Biochemist: The target is an anti-sigma factor antagonist from Geodermatophilaceae.

Target sequence: MVVEEIPSAAAPAGGDVLDVREHREGDVCTLTLSGELTEAARRPLVRALTDALLEVSTLRRVELLLGDVTFMNSAGMAVLVQLQKMATPRGVEIVLVRPRAVVARPLQLSGLWHRFTVTEEPGT

Starting minibinder sequence: SLSVEEILEAHREGRGPYLIARFVQHAVEGNEDGAENVFEVMIRIDGPRRAREKLKEIRELARIKYEDEPEQRREMERIFERLLRMV

The two are predicted to dock like this:
């Protein structure tokens, strides 16, 4: 038996399992998420939301682009709820964009689906 | 740091960062005079009651943002406590 796999010199930077990319345009902040929505996602997402809330006085909407999210557990659902609880009293709507079954199904089964505005396209 | 009048003029002309962002930057850096000057501008624009409400909101968000940075959080809390007692 021969194992010819050569260890890659490239290791994941920072050790994070969720990548968050931010774009701001007008009164909308767009967060593009890829990877896993778990407890480890809390810090980067809460930081991105607090930055937007503090830095954009006209902020009305935060769009979470979820098309590349590959896994979500109960801690990840709690993170999404936390973002909404932070944003809603400040007049900011959290919109879930293109959630796939790995996100949509747990939210539906837990009874949390109806708390969120969901769309298939950003900016709508 | 910028004076109260310079901050107010820049704000009215739409120049530079928003007042809240200016405040948080000063608070994180432990710059009490800078934070106080921005808060005074907030008072002039919104009056002391609304400025205090905004400062409490900023404090809540800052506690969340810097929860894992205890030295910076301590510096910011000292500034928030001082300014909230002044109004």

Structural biologist: All the structures and binding outcomes here are computed, not measured.

Biochemist: Does mutating the binder's glutamate 57 to valine reduce its affinity for the target?

Structural biologist: Yes, it reduces the predicted affinity. Glu57, on the binder's fourth helix, rests against the target's Arg90 and forms a salt bridge with it. Valine has no charge to offer that arginine, which may explain the loss, though the mutant cannot be placed reliably on the target. The starting design remains the parent sequence.

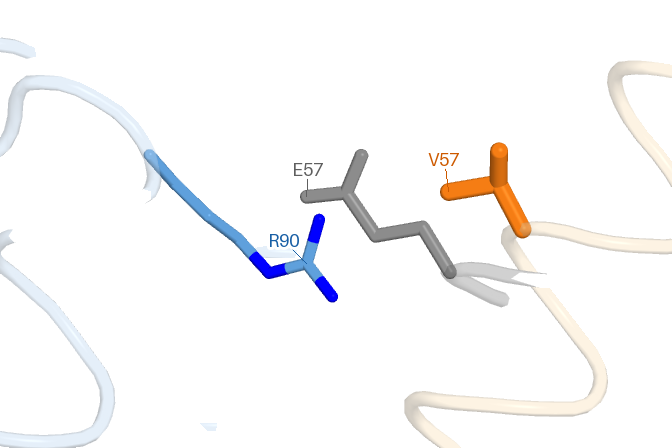
Glutamate 57 to valine beside target Arg90, with the old side chain in gray, the new one in orange and the target in blue. In every panel, a dashed line is a polar contact in that particular model; only those that persist from model to model count as bonds in the text.

Biochemist: After changing lysine 65 to tyrosine, how does the binder compare with the parent sequence?

Structural biologist: It is predicted to bind worse, so lysine stays. Also on the fourth helix, Lys65 lies against the target's Thr50 and pairs with its Asp51. The mutant's binding geometry is uncertain, but a neutral aromatic ring cannot replace that salt bridge.

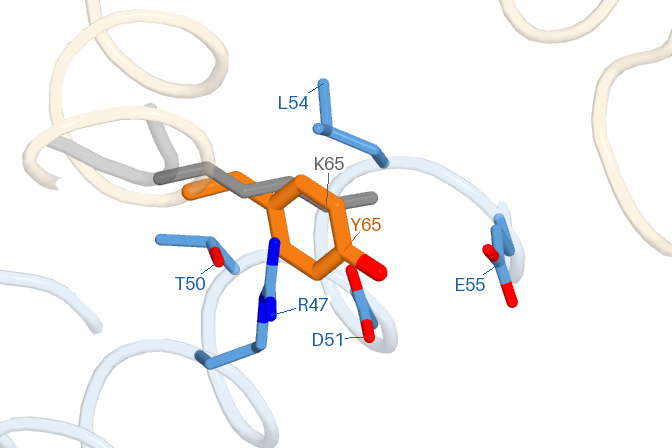
Lysine 65 to tyrosine, overlaid on the parent's pose, with target Arg47, Thr50, Asp51, Leu54 and Glu55.

Biochemist: How would you classify a mutant combining tyrosine 18 to asparagine with lysine 65 to tyrosine?

Structural biologist: As affinity-reducing in the predictions, and neither mutation is kept. In the parent, the loop residue Tyr18 leans on the target's Glu55, while the mutant has no trustworthy placement. Tyrosine at 65 is already unfavorable alone, so I cannot tell what the asparagine contributes.

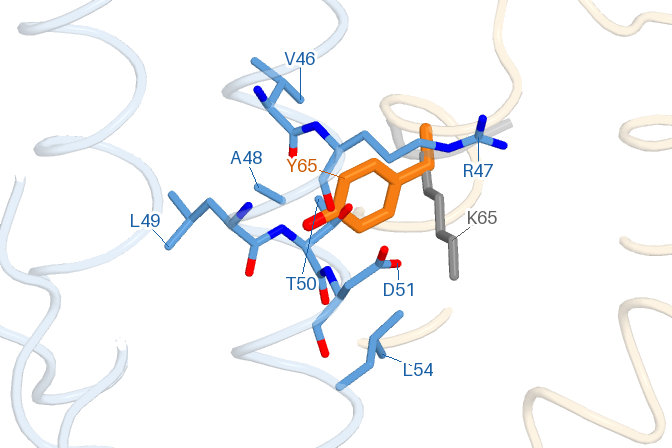
Lysine 65 to tyrosine in the double mutant, overlaid on the parent's pose, near target Arg47, Thr50 and Asp51.

Biochemist: What would you expect glutamate 57 to glutamine to do to binding?

Structural biologist: Probably weaken it, so the parent sequence stands. Glutamine keeps roughly the size and polarity of glutamate but drops the charge. No dependable complex emerges, yet the comparison suggests that the target's Arg90 needs a negative partner here and that a similar shape is not enough.

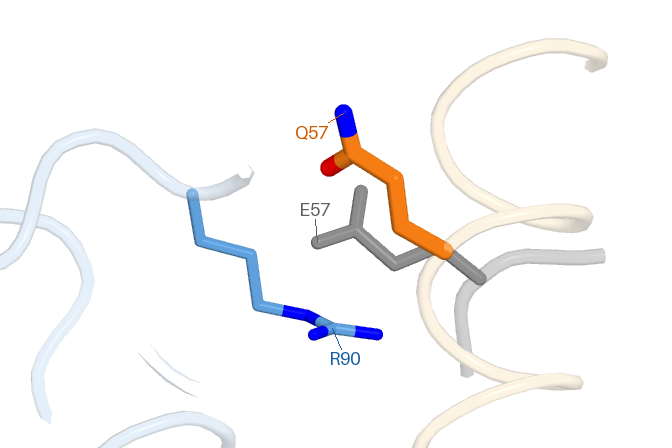
Glutamate 57 to glutamine beside target Arg90.

Biochemist: Where does the leucine 61 to isoleucine mutant stand relative to the parent sequence?

Structural biologist: Ahead in predicted binding, and it becomes the parent sequence. From the fourth helix, Leu61 contacts the target's Leu53, Leu54 and Arg90. Isoleucine keeps those neighbors and also reaches Thr50, while the binder's Ala21 gains a contact with the target's Glu55. Branching closer to the backbone may simply fit this largely hydrophobic patch better.

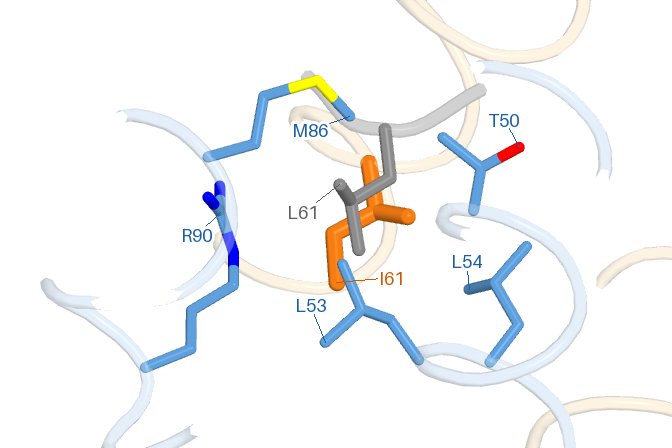
Leucine 61 to isoleucine among target Thr50, Leu53, Leu54, Met86 and Arg90.

Biochemist: Does changing that isoleucine 61 to aspartate strengthen binding?

Structural biologist: No, predicted binding gets far weaker, and isoleucine is retained. The mutant has no convincing bound arrangement. In the parent's geometry, aspartate would press a charge against the target's Leu53 and Leu54, and the cost of stripping away its water probably outweighs any attraction to nearby Arg90.

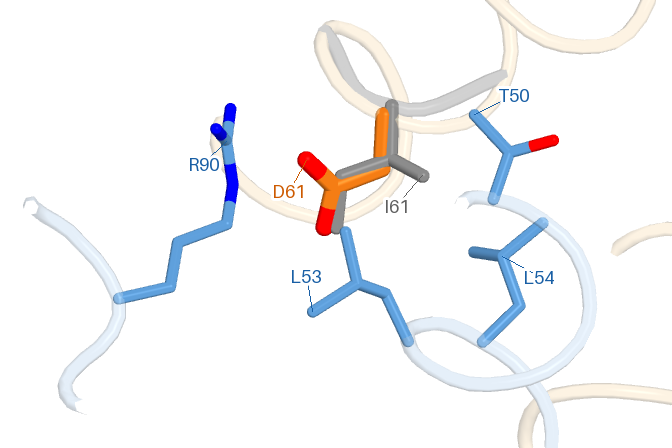
Isoleucine 61 to aspartate, overlaid on the parent's pose, with target Thr50, Leu53, Leu54 and Arg90.

Biochemist: Does proline 17 to aspartate, together with lysine 65 to glycine, reduce affinity?

Structural biologist: Yes, the computed affinity falls sharply, and both are dropped. In the parent, Pro17 sits in a loop and only grazes the target's Glu55 and Ser57, whereas Lys65 contacts Arg47 and Thr50 and bridges to Asp51. Glycine removes that side chain and may loosen the helix, and aspartate could repel Glu55. With both changed and the mutant's placement unresolved, I cannot divide the blame.

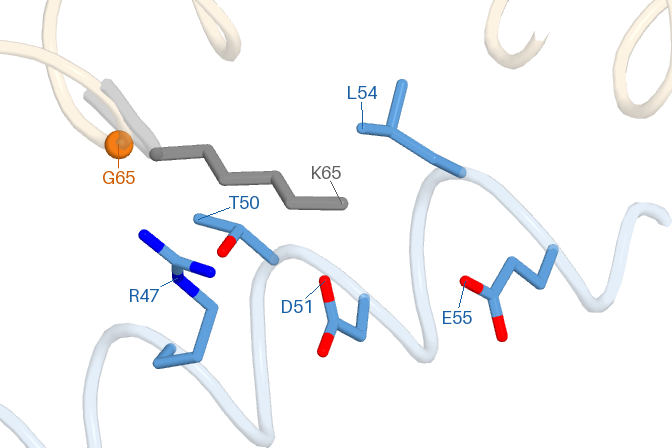
Lysine 65 to glycine in the double mutant, overlaid on the parent's pose, near target Arg47, Thr50 and Asp51.

Biochemist: Following aspartate 68 to isoleucine, how does the binder compare with the parent sequence?

Structural biologist: It is predicted to bind far worse, so aspartate stays. Asp68, in the loop after the fourth helix, forms a salt bridge with the target's Arg43 in the starting design but only brushes it in this parent. The mutant yields no reliable contacts. Lost charge attraction could matter, though so light a contact does not explain so large a drop.

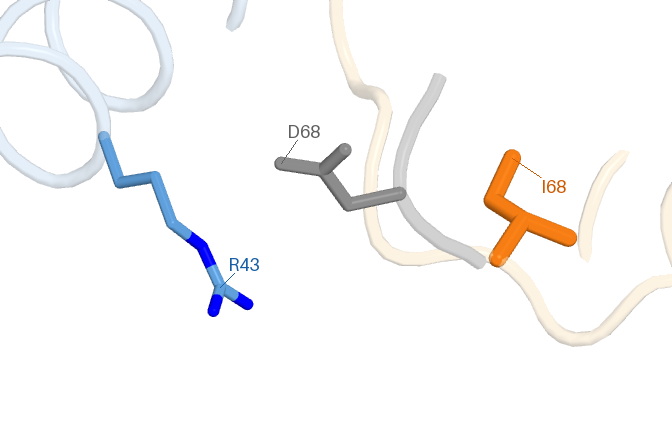
Aspartate 68 to isoleucine, overlaid on the parent's pose, beside target Arg43.

Biochemist: How would you classify lysine 65 to tyrosine now that the parent sequence carries Ile61?

Structural biologist: As strongly affinity-reducing, by prediction, and it is set aside. Lysine offers a flexible stem to the target's Arg47 and Thr50 and a positive tip to Asp51. Tyrosine again leaves the binding mode uncertain, so the change at 61 apparently does not make that lysine dispensable.

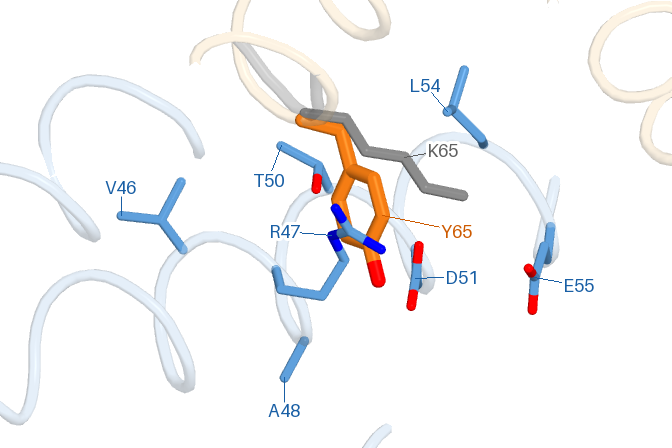
Lysine 65 to tyrosine, overlaid on the parent's pose, near target Val46, Arg47, Thr50, Asp51 and Leu54.

Biochemist: What would you expect from isoleucine 20 to alanine combined with isoleucine 58 to threonine?

Structural biologist: Stronger binding, according to the prediction, and both enter the parent sequence. Position 20, on the second helix, touches the target's Leu54 before and after, while position 58, on the fourth, only skims it either way. What is new is that the binder's Ala21 settles against Leu54, and their backbones form a hydrogen bond. Less bulk may allow a closer approach, but neither mutation can be credited alone.

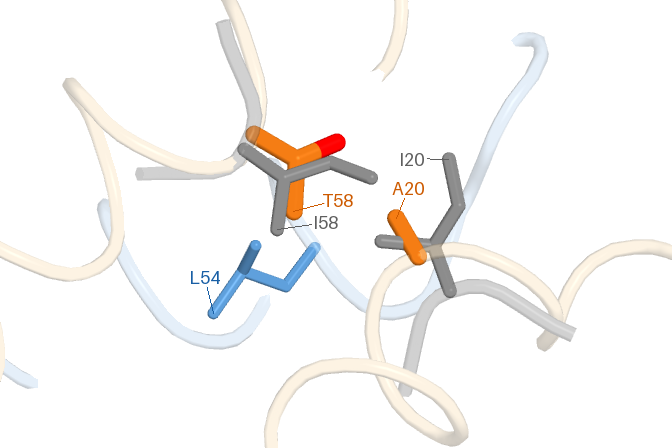
Isoleucine 20 to alanine and isoleucine 58 to threonine around target Leu54.

Biochemist: Where does the glutamate 57 to leucine mutant stand against this parent sequence?

Structural biologist: Far behind in predicted binding, so it is not kept. The parent's Glu57 still lies along the target's Arg90 and pairs with its charge. The leucine mutant finds no well-defined position on the target. As with valine, hydrophobic surface seems a poor substitute for the salt bridge.

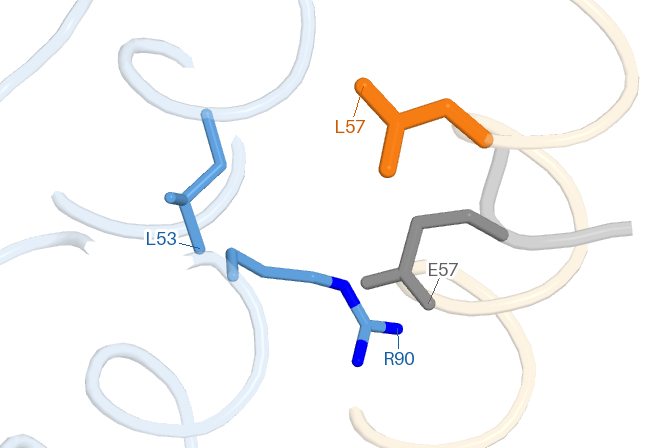
Glutamate 57 to leucine with target Leu53 and Arg90.

Biochemist: Does tyrosine 18 to serine strengthen binding?

Structural biologist: Yes, it strengthens modelled binding, and this mutant becomes the parent sequence. Tyr18 makes only glancing contact with the target's Glu55 by this stage. Serine nestles against Glu55, hydrogen-bonds to it through its own backbone, and also hydrogen-bonds to the backbone of the target's Leu54. In exchange, the binder's Ala21 loses its packing and hydrogen bond with Leu54, and Ile61 loses contact with the target's Arg90. A small residue may let the loop sit closer.

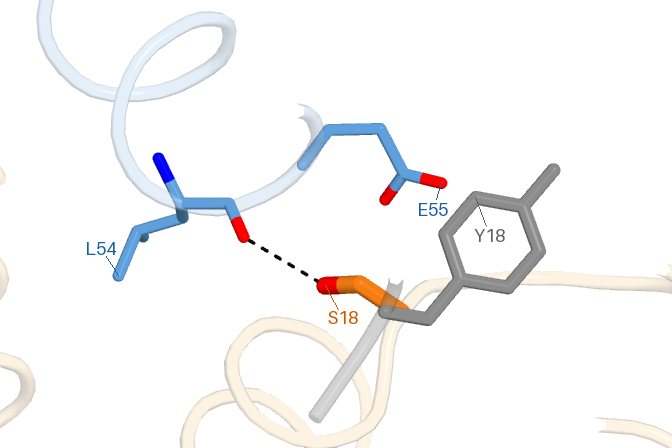
Tyrosine 18 to serine with target Leu54 and Glu55.

Biochemist: Does leucine 2 to serine reduce affinity?

Structural biologist: No, it leaves the predicted affinity about as it is, and the parent sequence is unchanged. Neither residue makes a lasting contact with the target from this loop at the binder's N-terminus. The binder's Ala20 loses its contact with the target's Leu54, at no evident cost.

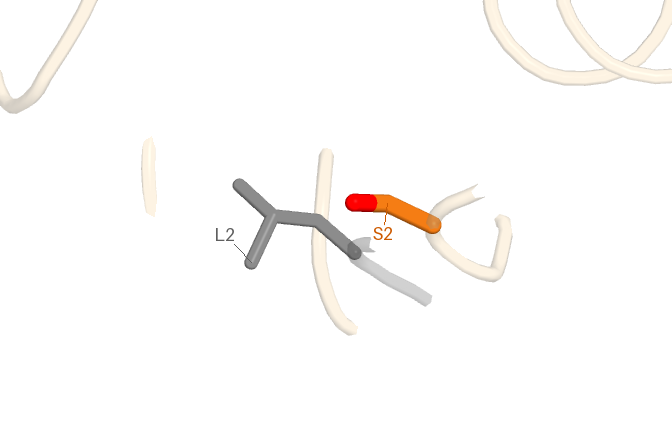
Leucine 2 to serine, with no target residue close enough to be drawn.

Biochemist: After glutamate 60 to methionine, how does the binder compare with the parent sequence?

Structural biologist: It is expected to bind worse, so glutamate stays. Glu60, on the fourth helix, pairs with the target's Arg90 in the starting design and just reaches it in this parent. Methionine has no consistent target contact, and I suspect the loss of negative charge near the arginine matters. The binder's Ala20 also parts from the target's Leu54, but that happens without penalty in the previous mutant.

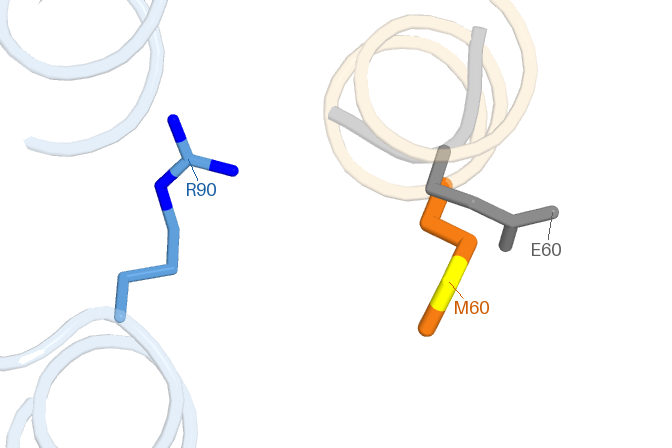
Glutamate 60 to methionine beside target Arg90.

Biochemist: Is glutamate 57 to tyrosine affinity-enhancing, affinity-reducing or neutral?

Structural biologist: Strongly affinity-reducing in the predictions, and it is discarded. The salt bridge to the target's Arg90 disappears, and tyrosine makes no stable contact in its place, although aromatic rings can stack on arginine. Valine, glutamine, leucine and tyrosine all lose here, which points to the missing charge as the common cause.

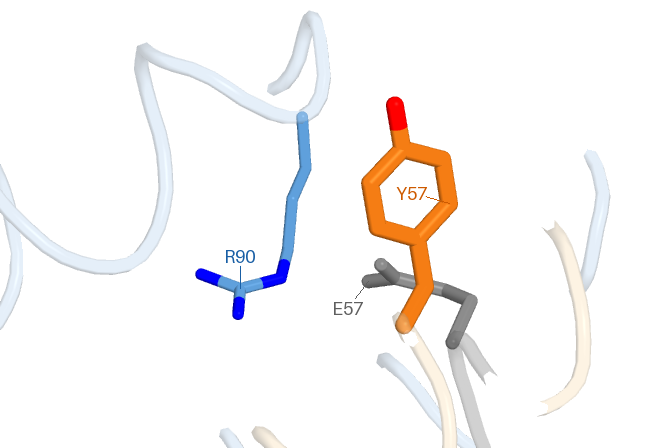
Glutamate 57 to tyrosine beside target Arg90.

Biochemist: What would you expect serine 18 to leucine to do to binding, if anything?

Structural biologist: I would expect it to weaken binding greatly, so serine stays. Leucine still touches the target's Glu55, but the hydrogen bonds to Glu55 and the Leu54 backbone are gone. Renewed packing of the binder's Glu57 against the target's Arg90 does not compensate. Either the added bulk or the lost bonds could be responsible.

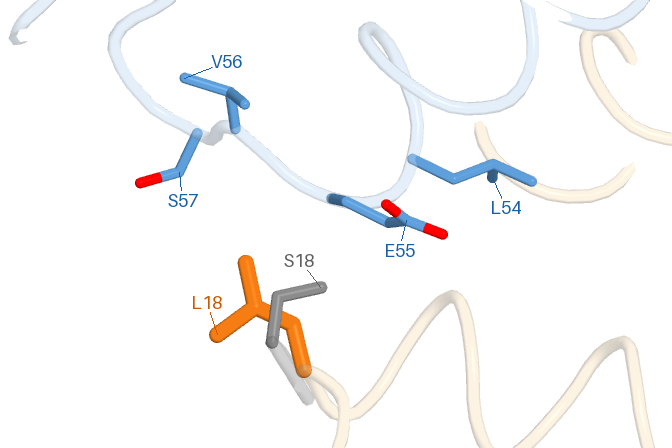
Serine 18 to leucine with target Leu54, Glu55, Val56 and Ser57.

Biochemist: Where does the serine 18 to alanine mutant stand relative to the parent sequence?

Structural biologist: About level in predicted binding, and the parent keeps serine. Alanine also touches the target's Glu55 without those hydrogen bonds. Meanwhile the binder's Ala21 regains contact with the target's Leu54, and Glu57 and Ile61 both pack against the target's Arg90. Small size therefore seems to matter more than the hydroxyl, perhaps because it permits packing that makes up for the bonds.

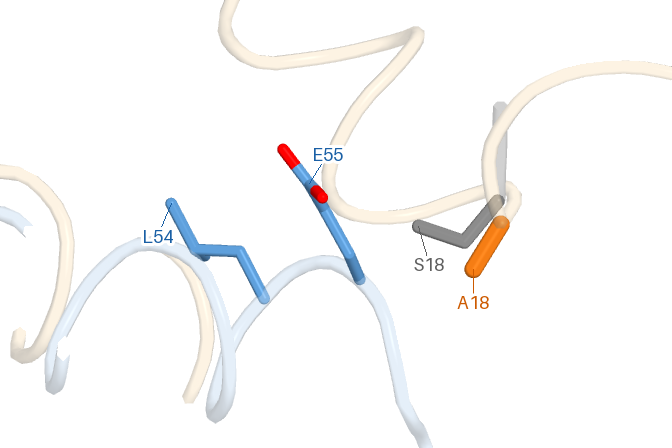
Serine 18 to alanine with target Leu54 and Glu55.

Biochemist: Which design comes out best overall?

Structural biologist: The one carrying tyrosine 18 to serine, isoleucine 20 to alanine, isoleucine 58 to threonine and leucine 61 to isoleucine. It is predicted to bind far better than the starting design, and its interface is modelled with confidence.

Final sequence: SLSVEEILEAHREGRGPSLAARFVQHAVEGNEDGAENVFEVMIRIDGPRRAREKLKETREIARIKYEDEPEQRREMERIFERLLRMV

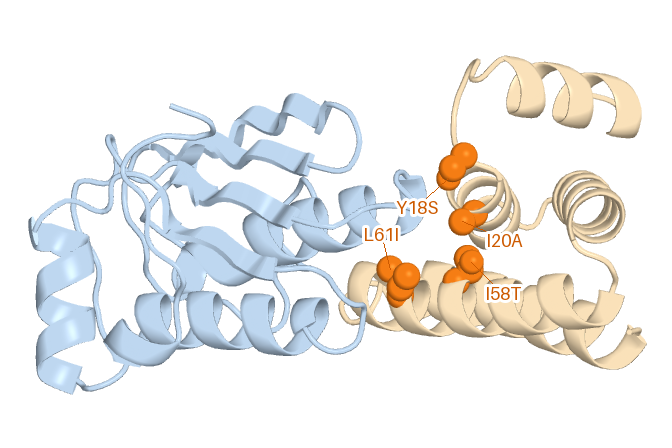
The whole final complex, with the target in pale blue, the binder in pale orange and the side chains that differ from the start as orange spheres.

Biochemist: What does this target want from a binder?

Structural biologist: The predictions favor a hydrophobic center flanked by matched charges. The binder's Ile61 covers the target's Thr50, Leu53 and Leu54, and does better there than leucine. The binder's Ile64 meets the target's Thr50 and Met86, and Val24 meets the target's Leu54, although no mutant tests those two positions.

Around that center, they favor glutamate at 57 for the target's Arg90, lysine at 65 for its Asp51 and aspartate at 68 for its Arg43, with glutamate also preferred at 60. Beside the target's Leu54 and Glu55, they favor a small residue at binder position 18, either serine or alanine. Alanine at 20 and threonine at 58 are supported only as a pair.

The changes to avoid, by these predictions, are a negative charge at 61, a bulky side chain at 18, and uncharged replacements at 57, 60, 65 or 68.